Editing a nanobody against a PilZ domain-containing protein

The target was a PilZ domain-containing protein from Pseudomonadota. Its binding site lay almost entirely on beta strands, where methionine and leucine side chains sat among polar and charged neighbours.

Target sequence: MPSPERRQGTRKPLKYTAMLAHTAGHRLCTLRELSLSGAMLDVGWGALTHDAPVRLMVDLPVDSGVRGYTLSATVARVTTSGTALRFADLDAETLLALSQFLRTH

The binder was a nanobody of 118 residues, starting from this sequence: QVQLVETGGGLVQPGGSLKLSCAASGSISSFNFMGWYRQAPGKQRELVATMSRGGSTISEDSVKGRFTISRDNAKNTVYLQMNSLKPEDTAVYYCNAFRFTSGEAQYWGQGTQVTVSS

Here is the predicted structure of the unmutated complex.
């Protein structure tokens, strides 16, 4: 059985907009990839460095529409293709919402 | 074209309260984010608070616990309840909205002055 962190198949464009917040400011961005442990965002932001603390605001689909979440994270890496985040201290409600979203995508 | 109109600013003493309103000319449920920025004299415009379509919020640390963002979709209006006002909250407050479609669309109001002074 493939590892849950391995992605299979063609990645589709995502239209889940997000706001990435940092002490240097905030940026509107697009959520390109999401897992239980992190995210990939379509944003290049020169003020961000490895391990910088950030918060990610994202709306995720739920049974009754969308629900907004604010996720604490650190910058795992900044590349020419975007910014990778590692989540920290997610609560049970958020993990459940992420698990349900990932099951259907 | 969307127009955003702020009201509710004014002069208030320290410790006082104000409620700002931002009325949109179209449906606010179509925006990914709506919120409030402010600009004090000689400073850059800064985020005060913003709300996502799904209801998540972020506020600047200096206003947490004192300012509350809310909305009424039926009235196409976003609010900022400002309590325990301090002189350093003196600024022009701007409504801001983002709509992500095939490209970004960002809208600003013209601003409302808030002055906190004895």
């Amino acid at each position: 059985m493939p590892s849950p962190e391995r992605r299979q198949g063609t990645r589709k464009p995502l239209k889940y907009t997000a706001m990435l917040a940092h002490t240097a400011g905030h940026r509107l961005c697009t959520l390109r990839e999401l897992s239980l442990s992190g995210a990939m965002l379509d944003v290049g932001w020169g003020a961000l460095t490895h391990d910088a603390p950030v918060r990610l605001m994202v709306d995720l689909p739920v049974d009754s529409g969308v629900r907004g979440y604010t996720l604490s994270a650190t910058v795992a890496r900044v590349t020419t293709s975007g910014t990778a985040l590692r989540f920290a201290d997610l609560d049970a409600e958020t993990l459940l919402a992420l698990s349900q979203f990932l099951r259907t995508h | 074209q969307v127009q955003l109109v702020e009201t509710g600013g004014g002069l208030v003493q320290p410790g006082g309260s104000l409620k700002l309103s931002c009325a949109a000319s179209g449906s606010i449920s179509s925006f990914n984010f709506m919120g409030w920025y402010r600009q004090a004299p000689g400073k850059q415009r800064e985020l005060v608070a913003t709300m996502s379509r799904g209801g998540s919020t972020i506020s600047e640390d200096s206003v947490k616990g004192r300012f509350t963002i809310s909305r009424d979709n039926a009235k196409n209006t976003v609010y900022l309840q400002m309590n325990s006002l301090k002189p350093e909250d003196t600024a022009v407050y701007y409504c801001n909205a983002f709509r992500f479609t095939s490209g970004e669309a960002q809208y600003w109001g013209q601003g409302t002055q808030v002055t906190v002074s004895s």

All structures and binding effects described here were computed, and experiments would be needed to confirm them. Numbering runs sequentially along each chain and follows no antibody scheme.

In the starting model, Phe33 in the binder's first binding loop, CDR1, rested against target Ala18, Met19, Leu28 and Met57. CDR2 made hydrogen bonds to target Asp59, Gly68 and Thr70, CDR3 covered target Thr17 and Leu28, and framework residues Tyr37 and Leu47 met target His26. Each variant was built from and compared with the best design so far, called the parent sequence.

With Phe100→Leu in CDR3, the binder was predicted to bind about as well as the parent sequence. The phenylalanine had lain against target Thr17, which the smaller leucine only grazed. The ring's contact therefore seemed to contribute little, and the edit was not kept.

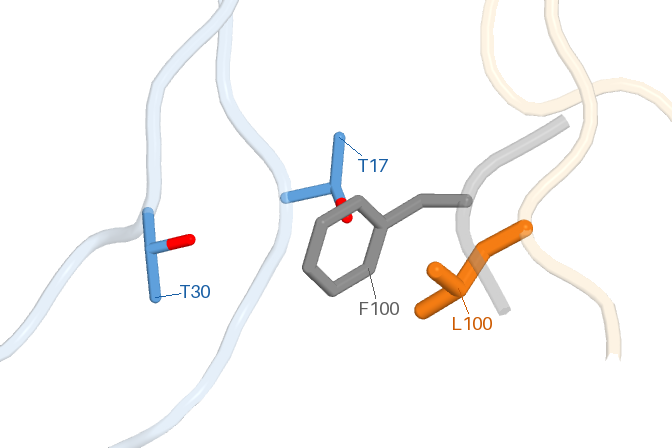
Phe100→Leu is shown near target Thr17 and Thr30, with the old side chain gray, the new one orange and target residues blue. These views use one predicted model apiece and draw its polar contacts as dashes; the text follows the consensus of the predictions, so the two can differ.

Swapped into the parent sequence, Gly54→Lys in CDR2 severely impaired predicted binding and was discarded. The glycine backbone had formed hydrogen bonds with target Asp59 and the backbone of target Gly68. The variant could not be placed reliably on the target, perhaps because so close a backbone approach left no room for a long side chain.

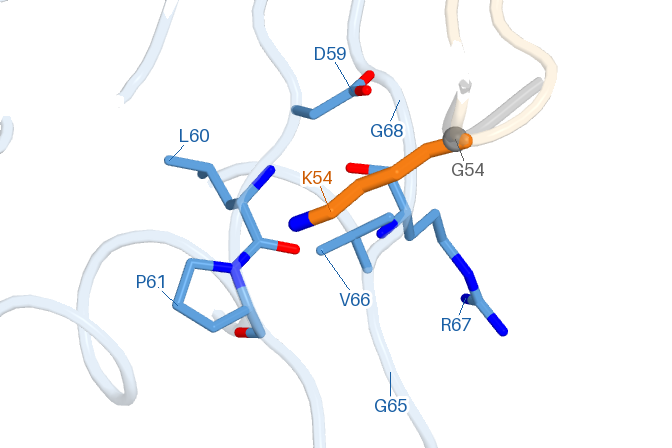
Gly54→Lys is laid onto the earlier design's pose, near target Asp59, Val66, Arg67 and Gly68.

Relative to the parent sequence, Phe100→Arg seemed to favor complex formation in the model. Arginine preserved the contact with target Thr17 and added a hydrogen bond to target Thr30. Its long aliphatic stem and polar tip probably suited these threonines, which offer both methyl and hydroxyl groups. Arg100 was carried forward.

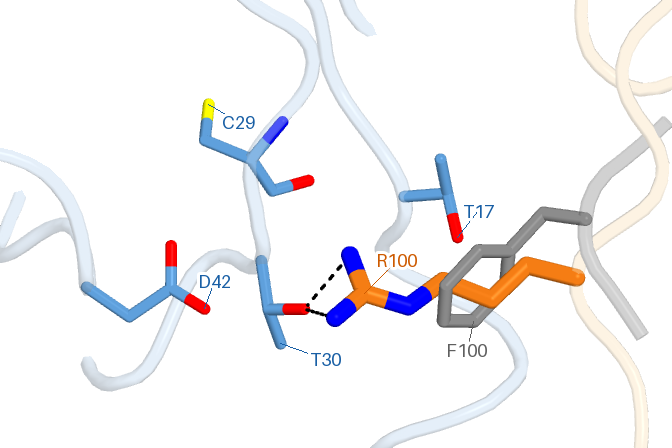
Phe100→Arg is shown with target Thr17, Cys29, Thr30 and Asp42.

Ser52→Leu in CDR2, compared with the parent sequence, was predicted to reduce affinity sharply. Serine had made a hydrogen bond to target Asp59, and the variant yielded no dependable binding geometry. A bulky hydrocarbon cannot replace a hydroxyl as a partner for a carboxylate, which may explain the loss. Ser52 stayed.

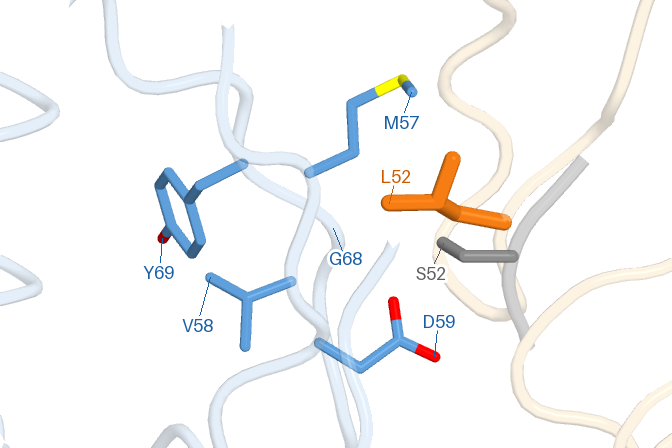
Ser52→Leu is shown with target Met57, Asp59, Gly68 and Tyr69.

The Ser59→Asn variant was essentially no different from the parent sequence in predicted binding. Both side chains at this CDR2 position only brushed target Arg55, so exchanging one small polar group for another apparently mattered little. The edit was not adopted.

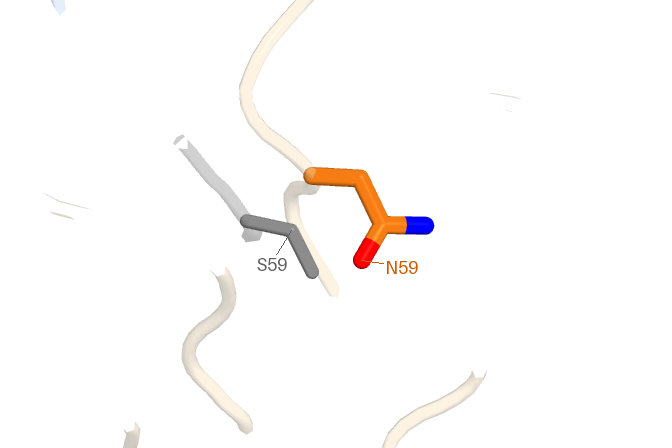
Ser59→Asn is shown with no target residue close enough to be drawn.

Carrying both Phe98→Pro and Ser102→Gly in CDR3, the binder underperformed the parent sequence in modelled binding. Proline still touched target Thr17 and Leu28, and Gly102 made a backbone hydrogen bond to target Thr17, where serine had lacked a lasting contact. Binder Asn32 traded its packing against that threonine for a hydrogen bond to its backbone, and binder Ile58 reached target His26. These added contacts did not explain the decline. Altered loop flexibility was a possible cause, but neither edit could be blamed alone, and both were dropped.

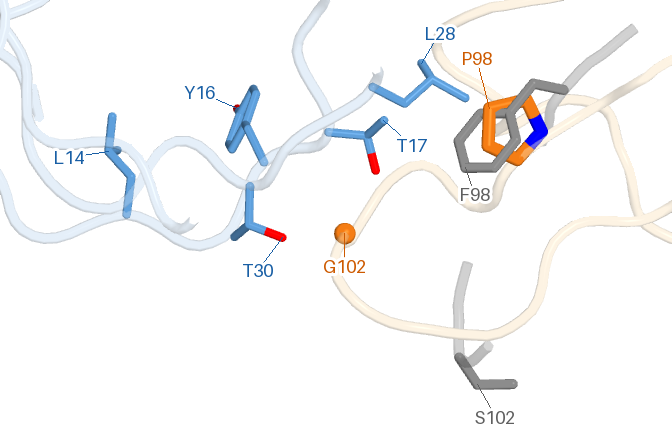
Phe98→Pro and Ser102→Gly are shown with target Tyr16, Thr17, Leu28 and Thr30.

When Phe98→Tyr and Thr101→Asp were made together, the binder was expected to bind about equally well. Tyrosine met target Thr17 and Leu28 as phenylalanine had, while binder position 101 had no persistent target contact before or after. Conserving the ring seemed to conserve its role, and the parent sequence was retained.

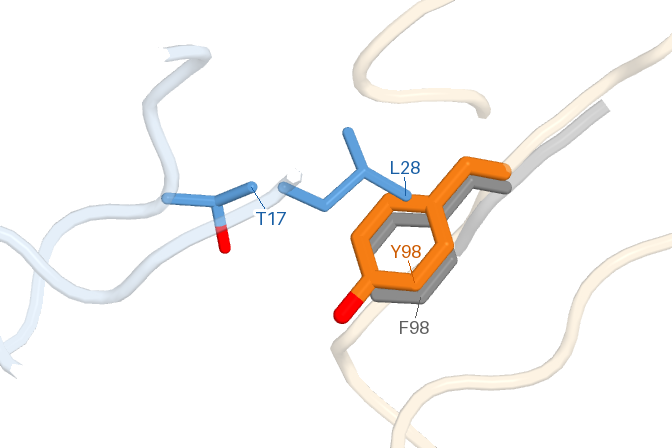
Phe98→Tyr is shown with target Thr17 and Leu28.

Introduced into the parent sequence, Gly54→Val and Ser102→Arg greatly weakened computed binding, and neither was kept. Valine pressed against target Asp59 and Val66 in place of glycine's backbone hydrogen bonds. Binder Thr50 also lost target Met57, and binder Ser56 lost target Tyr69. Position 102 remained without a stable partner, so valine was the likelier cause, although the pair did not isolate it.

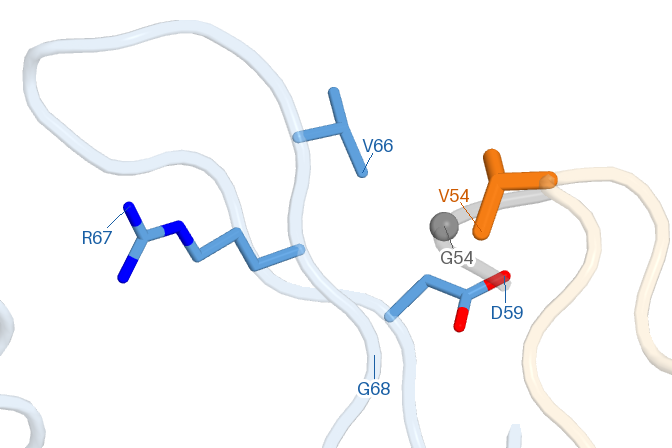
Gly54→Val is shown with target Asp59, Val66, Arg67 and Gly68.

Against the parent sequence, Ile58→Leu in CDR2 with Gln106→His in CDR3 appeared to favor the modelled complex. Leucine contacted target Arg55 and Met57, as isoleucine had, while histidine reached target Leu28, which glutamine had not engaged. The backbone of binder Thr57 also gained a hydrogen bond to target Thr70. Either edit could have supplied the benefit, and both were carried forward.

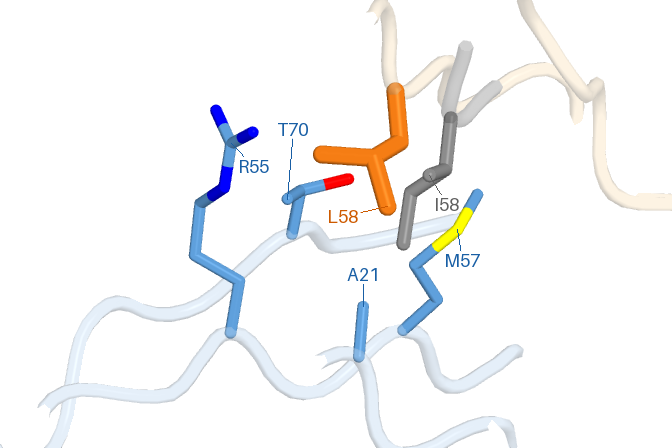
Ile58→Leu is shown with target Ala21, Arg55, Met57 and Thr70.

Ser52→Lys was predicted to lower affinity far below that of the parent sequence and was rejected. Lysine might look a natural partner for target Asp59, to which serine was hydrogen bonded, yet no trustworthy bound arrangement emerged. Together with the leucine result, this suggested that the position required a small side chain and that opposite charge could not compensate for bulk.

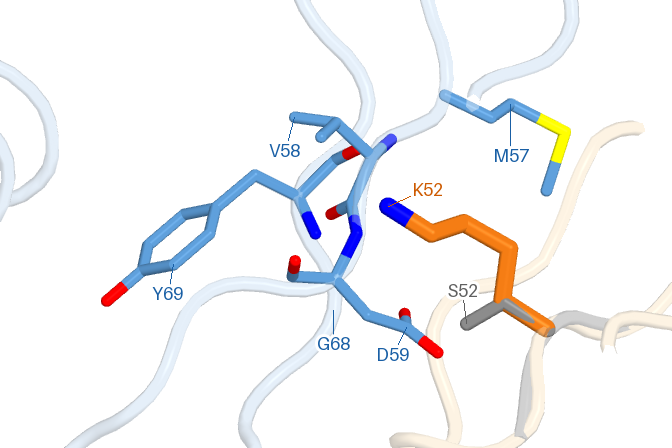
Ser52→Lys is laid onto the earlier design's pose, near target Met57, Asp59, Gly68 and Tyr69.

The Ser56→Arg variant was a much weaker predicted binder than the parent sequence. Serine had sat against target Gly68 and Tyr69, whereas arginine touched target Met57 and Gly68 and hydrogen bonded to the latter's backbone. Meanwhile, binder Tyr37 and Thr50 lost their packing with target His26 and Met57, respectively, and binder Thr57 lost its bond to target Thr70. Accommodating arginine seemed to unsettle the wider interface, and the edit was dropped.

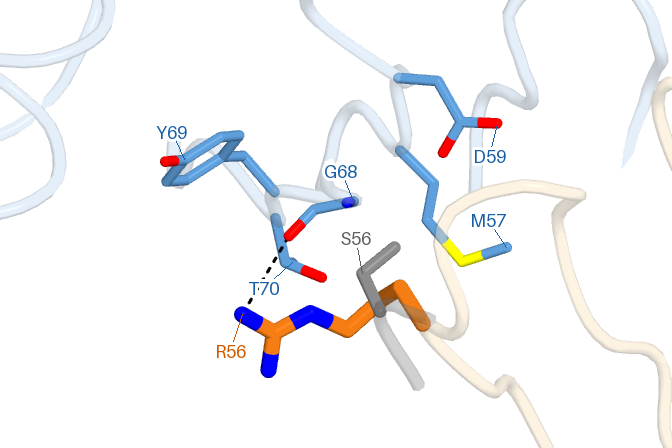
Ser56→Arg is shown with target Met57, Gly68, Tyr69 and Thr70.

The binder carrying Ser59→Arg roughly matched the parent sequence in computed binding and was not taken forward. Like serine and asparagine, arginine made only glancing contact with target Arg55. Elsewhere, binder Arg100 gained a hydrogen bond to target Thr17 and lost one it had been making to the backbone of target Cys29, with no evident net effect.

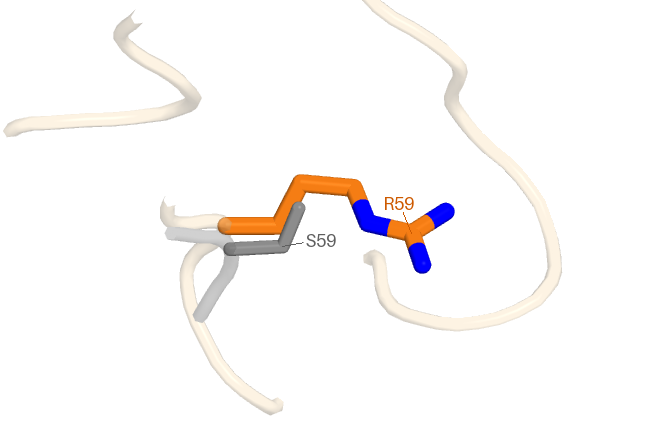
Ser59→Arg is shown without target residues, as none lay near enough.

With the reversion Leu58→Ile, the binder was predicted to bind worse than the parent sequence. Isoleucine held on to target Met57 but here lost target Arg55. Leucine branches farther from the backbone, which may have helped it span both side chains. Because His106 was unchanged, this variant isolated a benefit of Leu58, which stayed.

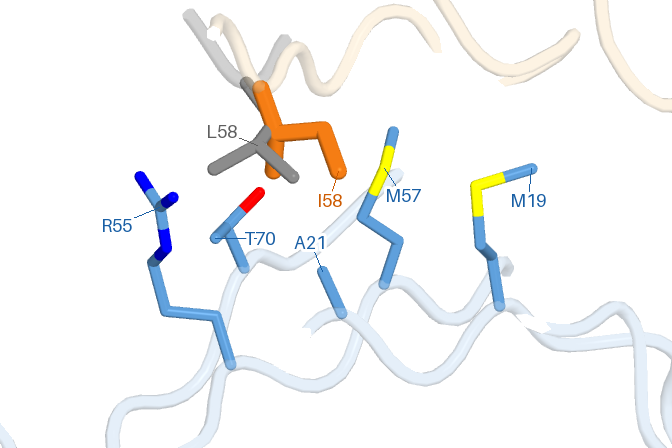
Leu58→Ile is shown with target Met19, Ala21, Arg55, Met57 and Thr70.

Placed in the parent sequence, Gly54→Leu heavily impaired modelled binding and was set aside. Leucine leaned on target Asp59 and Val66, but glycine's hydrogen bonds to target Asp59 and Gly68 disappeared, as did the bond from the backbone of binder Arg53 to Asp59. As with valine, added side-chain contact seemed a poor substitute for close backbone pairing.

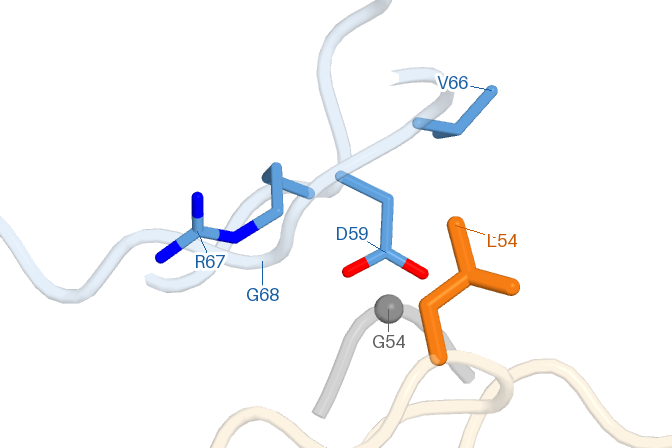
Gly54→Leu is shown with target Asp59, Val66, Arg67 and Gly68.

Relative to the parent sequence, Phe33→Val strongly disfavored predicted complex formation. The ring had bridged target Ala18, Met19, Leu28 and Met57, but valine reached only Leu28, probably leaving this hydrophobic patch poorly covered. Binder Leu58 picked up target Ala21, while binder Arg100 lost its bond to target Cys29. Phe33 was retained.

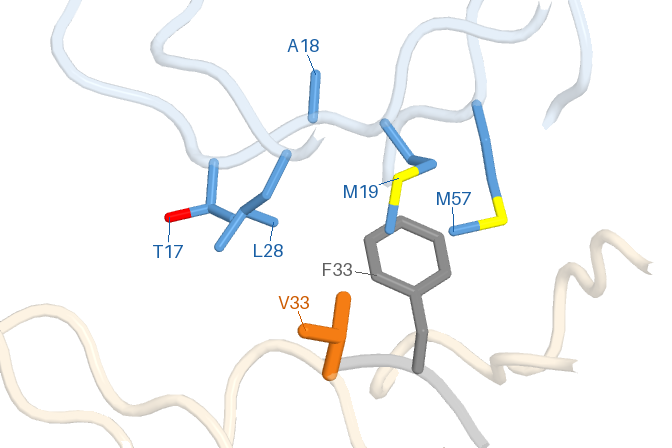
Phe33→Val is shown with target Ala18, Met19, Leu28 and Met57.

His106→Ser, compared with the parent sequence, was predicted to leave affinity about the same. Serine gave up histidine's contact with target Leu28, and the bond from binder Arg100 to target Cys29 again vanished. Both interactions thus looked dispensable, pointing to Leu58 as the main source of the earlier paired gain. With no improvement from serine, His106 remained.

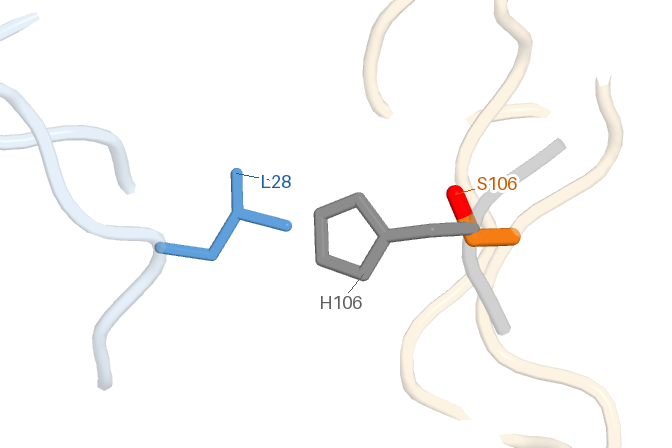
His106→Ser is shown with target Leu28.

The Phe33→Leu variant was computed to be a weaker binder than the parent sequence and was not kept. Leucine retained target Met19 and Leu28 but missed Ala18 and Met57. New contacts from binder Arg53 to target Val66 and binder Leu58 to target Ala21 apparently did not compensate. The loss was milder than with valine, consistent with leucine covering more of the patch.

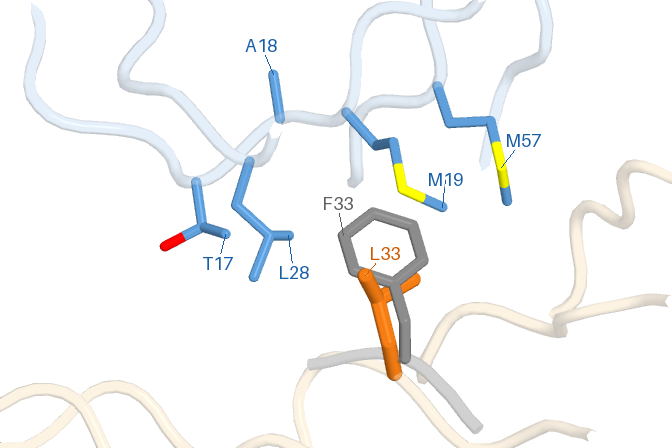
Phe33→Leu is shown with target Ala18, Met19, Leu28 and Met57.

Carrying Ser56→Ala, the binder outperformed the parent sequence in predicted binding, and the edit was kept. Alanine lay against target Gly68 and Tyr69 just as serine had, and binder Arg100 lost its bond to target Cys29, so the contacts did not explain the gain. One possibility is that a methyl group fitted this close space without the cost of stripping water from a hydroxyl.

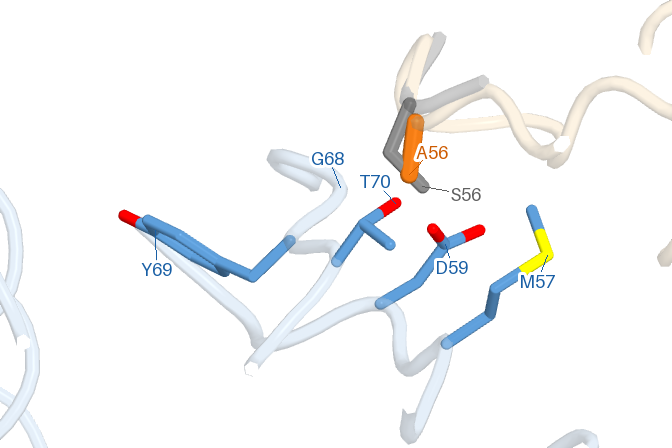
Ser56→Ala is shown with target Met57, Gly68, Tyr69 and Thr70.

That variant was the best design overall, combining Ser56→Ala, Ile58→Leu, Phe100→Arg and Gln106→His. Its sequence was: QVQLVETGGGLVQPGGSLKLSCAASGSISSFNFMGWYRQAPGKQRELVATMSRGGATLSEDSVKGRFTISRDNAKNTVYLQMNSLKPEDTAVYYCNAFRRTSGEAHYWGQGTQVTVSS

It was predicted to bind far better than the starting design, and its interface was modelled with confidence. Target Arg55 now formed a salt bridge with binder Asp61 and a hydrogen bond with the backbone of binder Ser59, although the like charge of binder Lys64 remained nearby.

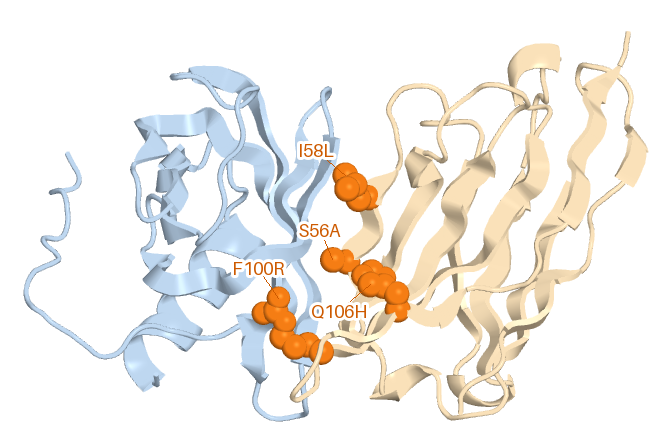
The final complex is shown with the target pale blue, the binder pale orange and the side chains that differ from the start as orange spheres.

For this target, the predictions favored a binder built around Phe33 and a closely fitting CDR2. Position 33 did best with an aromatic ring spanning target Ala18, Met19, Leu28 and Met57, and smaller aliphatic groups fared worse. In CDR2, the preferred residues were a small hydrogen-bonding serine at 52 beside target Asp59, glycine at 54 for backbone pairing, a compact alanine at 56, and leucine at 58 across target Arg55 and Met57. In CDR3, arginine at 100 was favored, with its polar tip reaching target Thr30, and either aromatic ring tried at 98 appeared acceptable. Binder positions 59, 101 and 106 seemed tolerant of the edits tried. Above all, the predictions argued against shrinking Phe33 or adding bulk at binder positions 52, 54 and 56, even where a larger side chain offered a complementary charge or a new contact.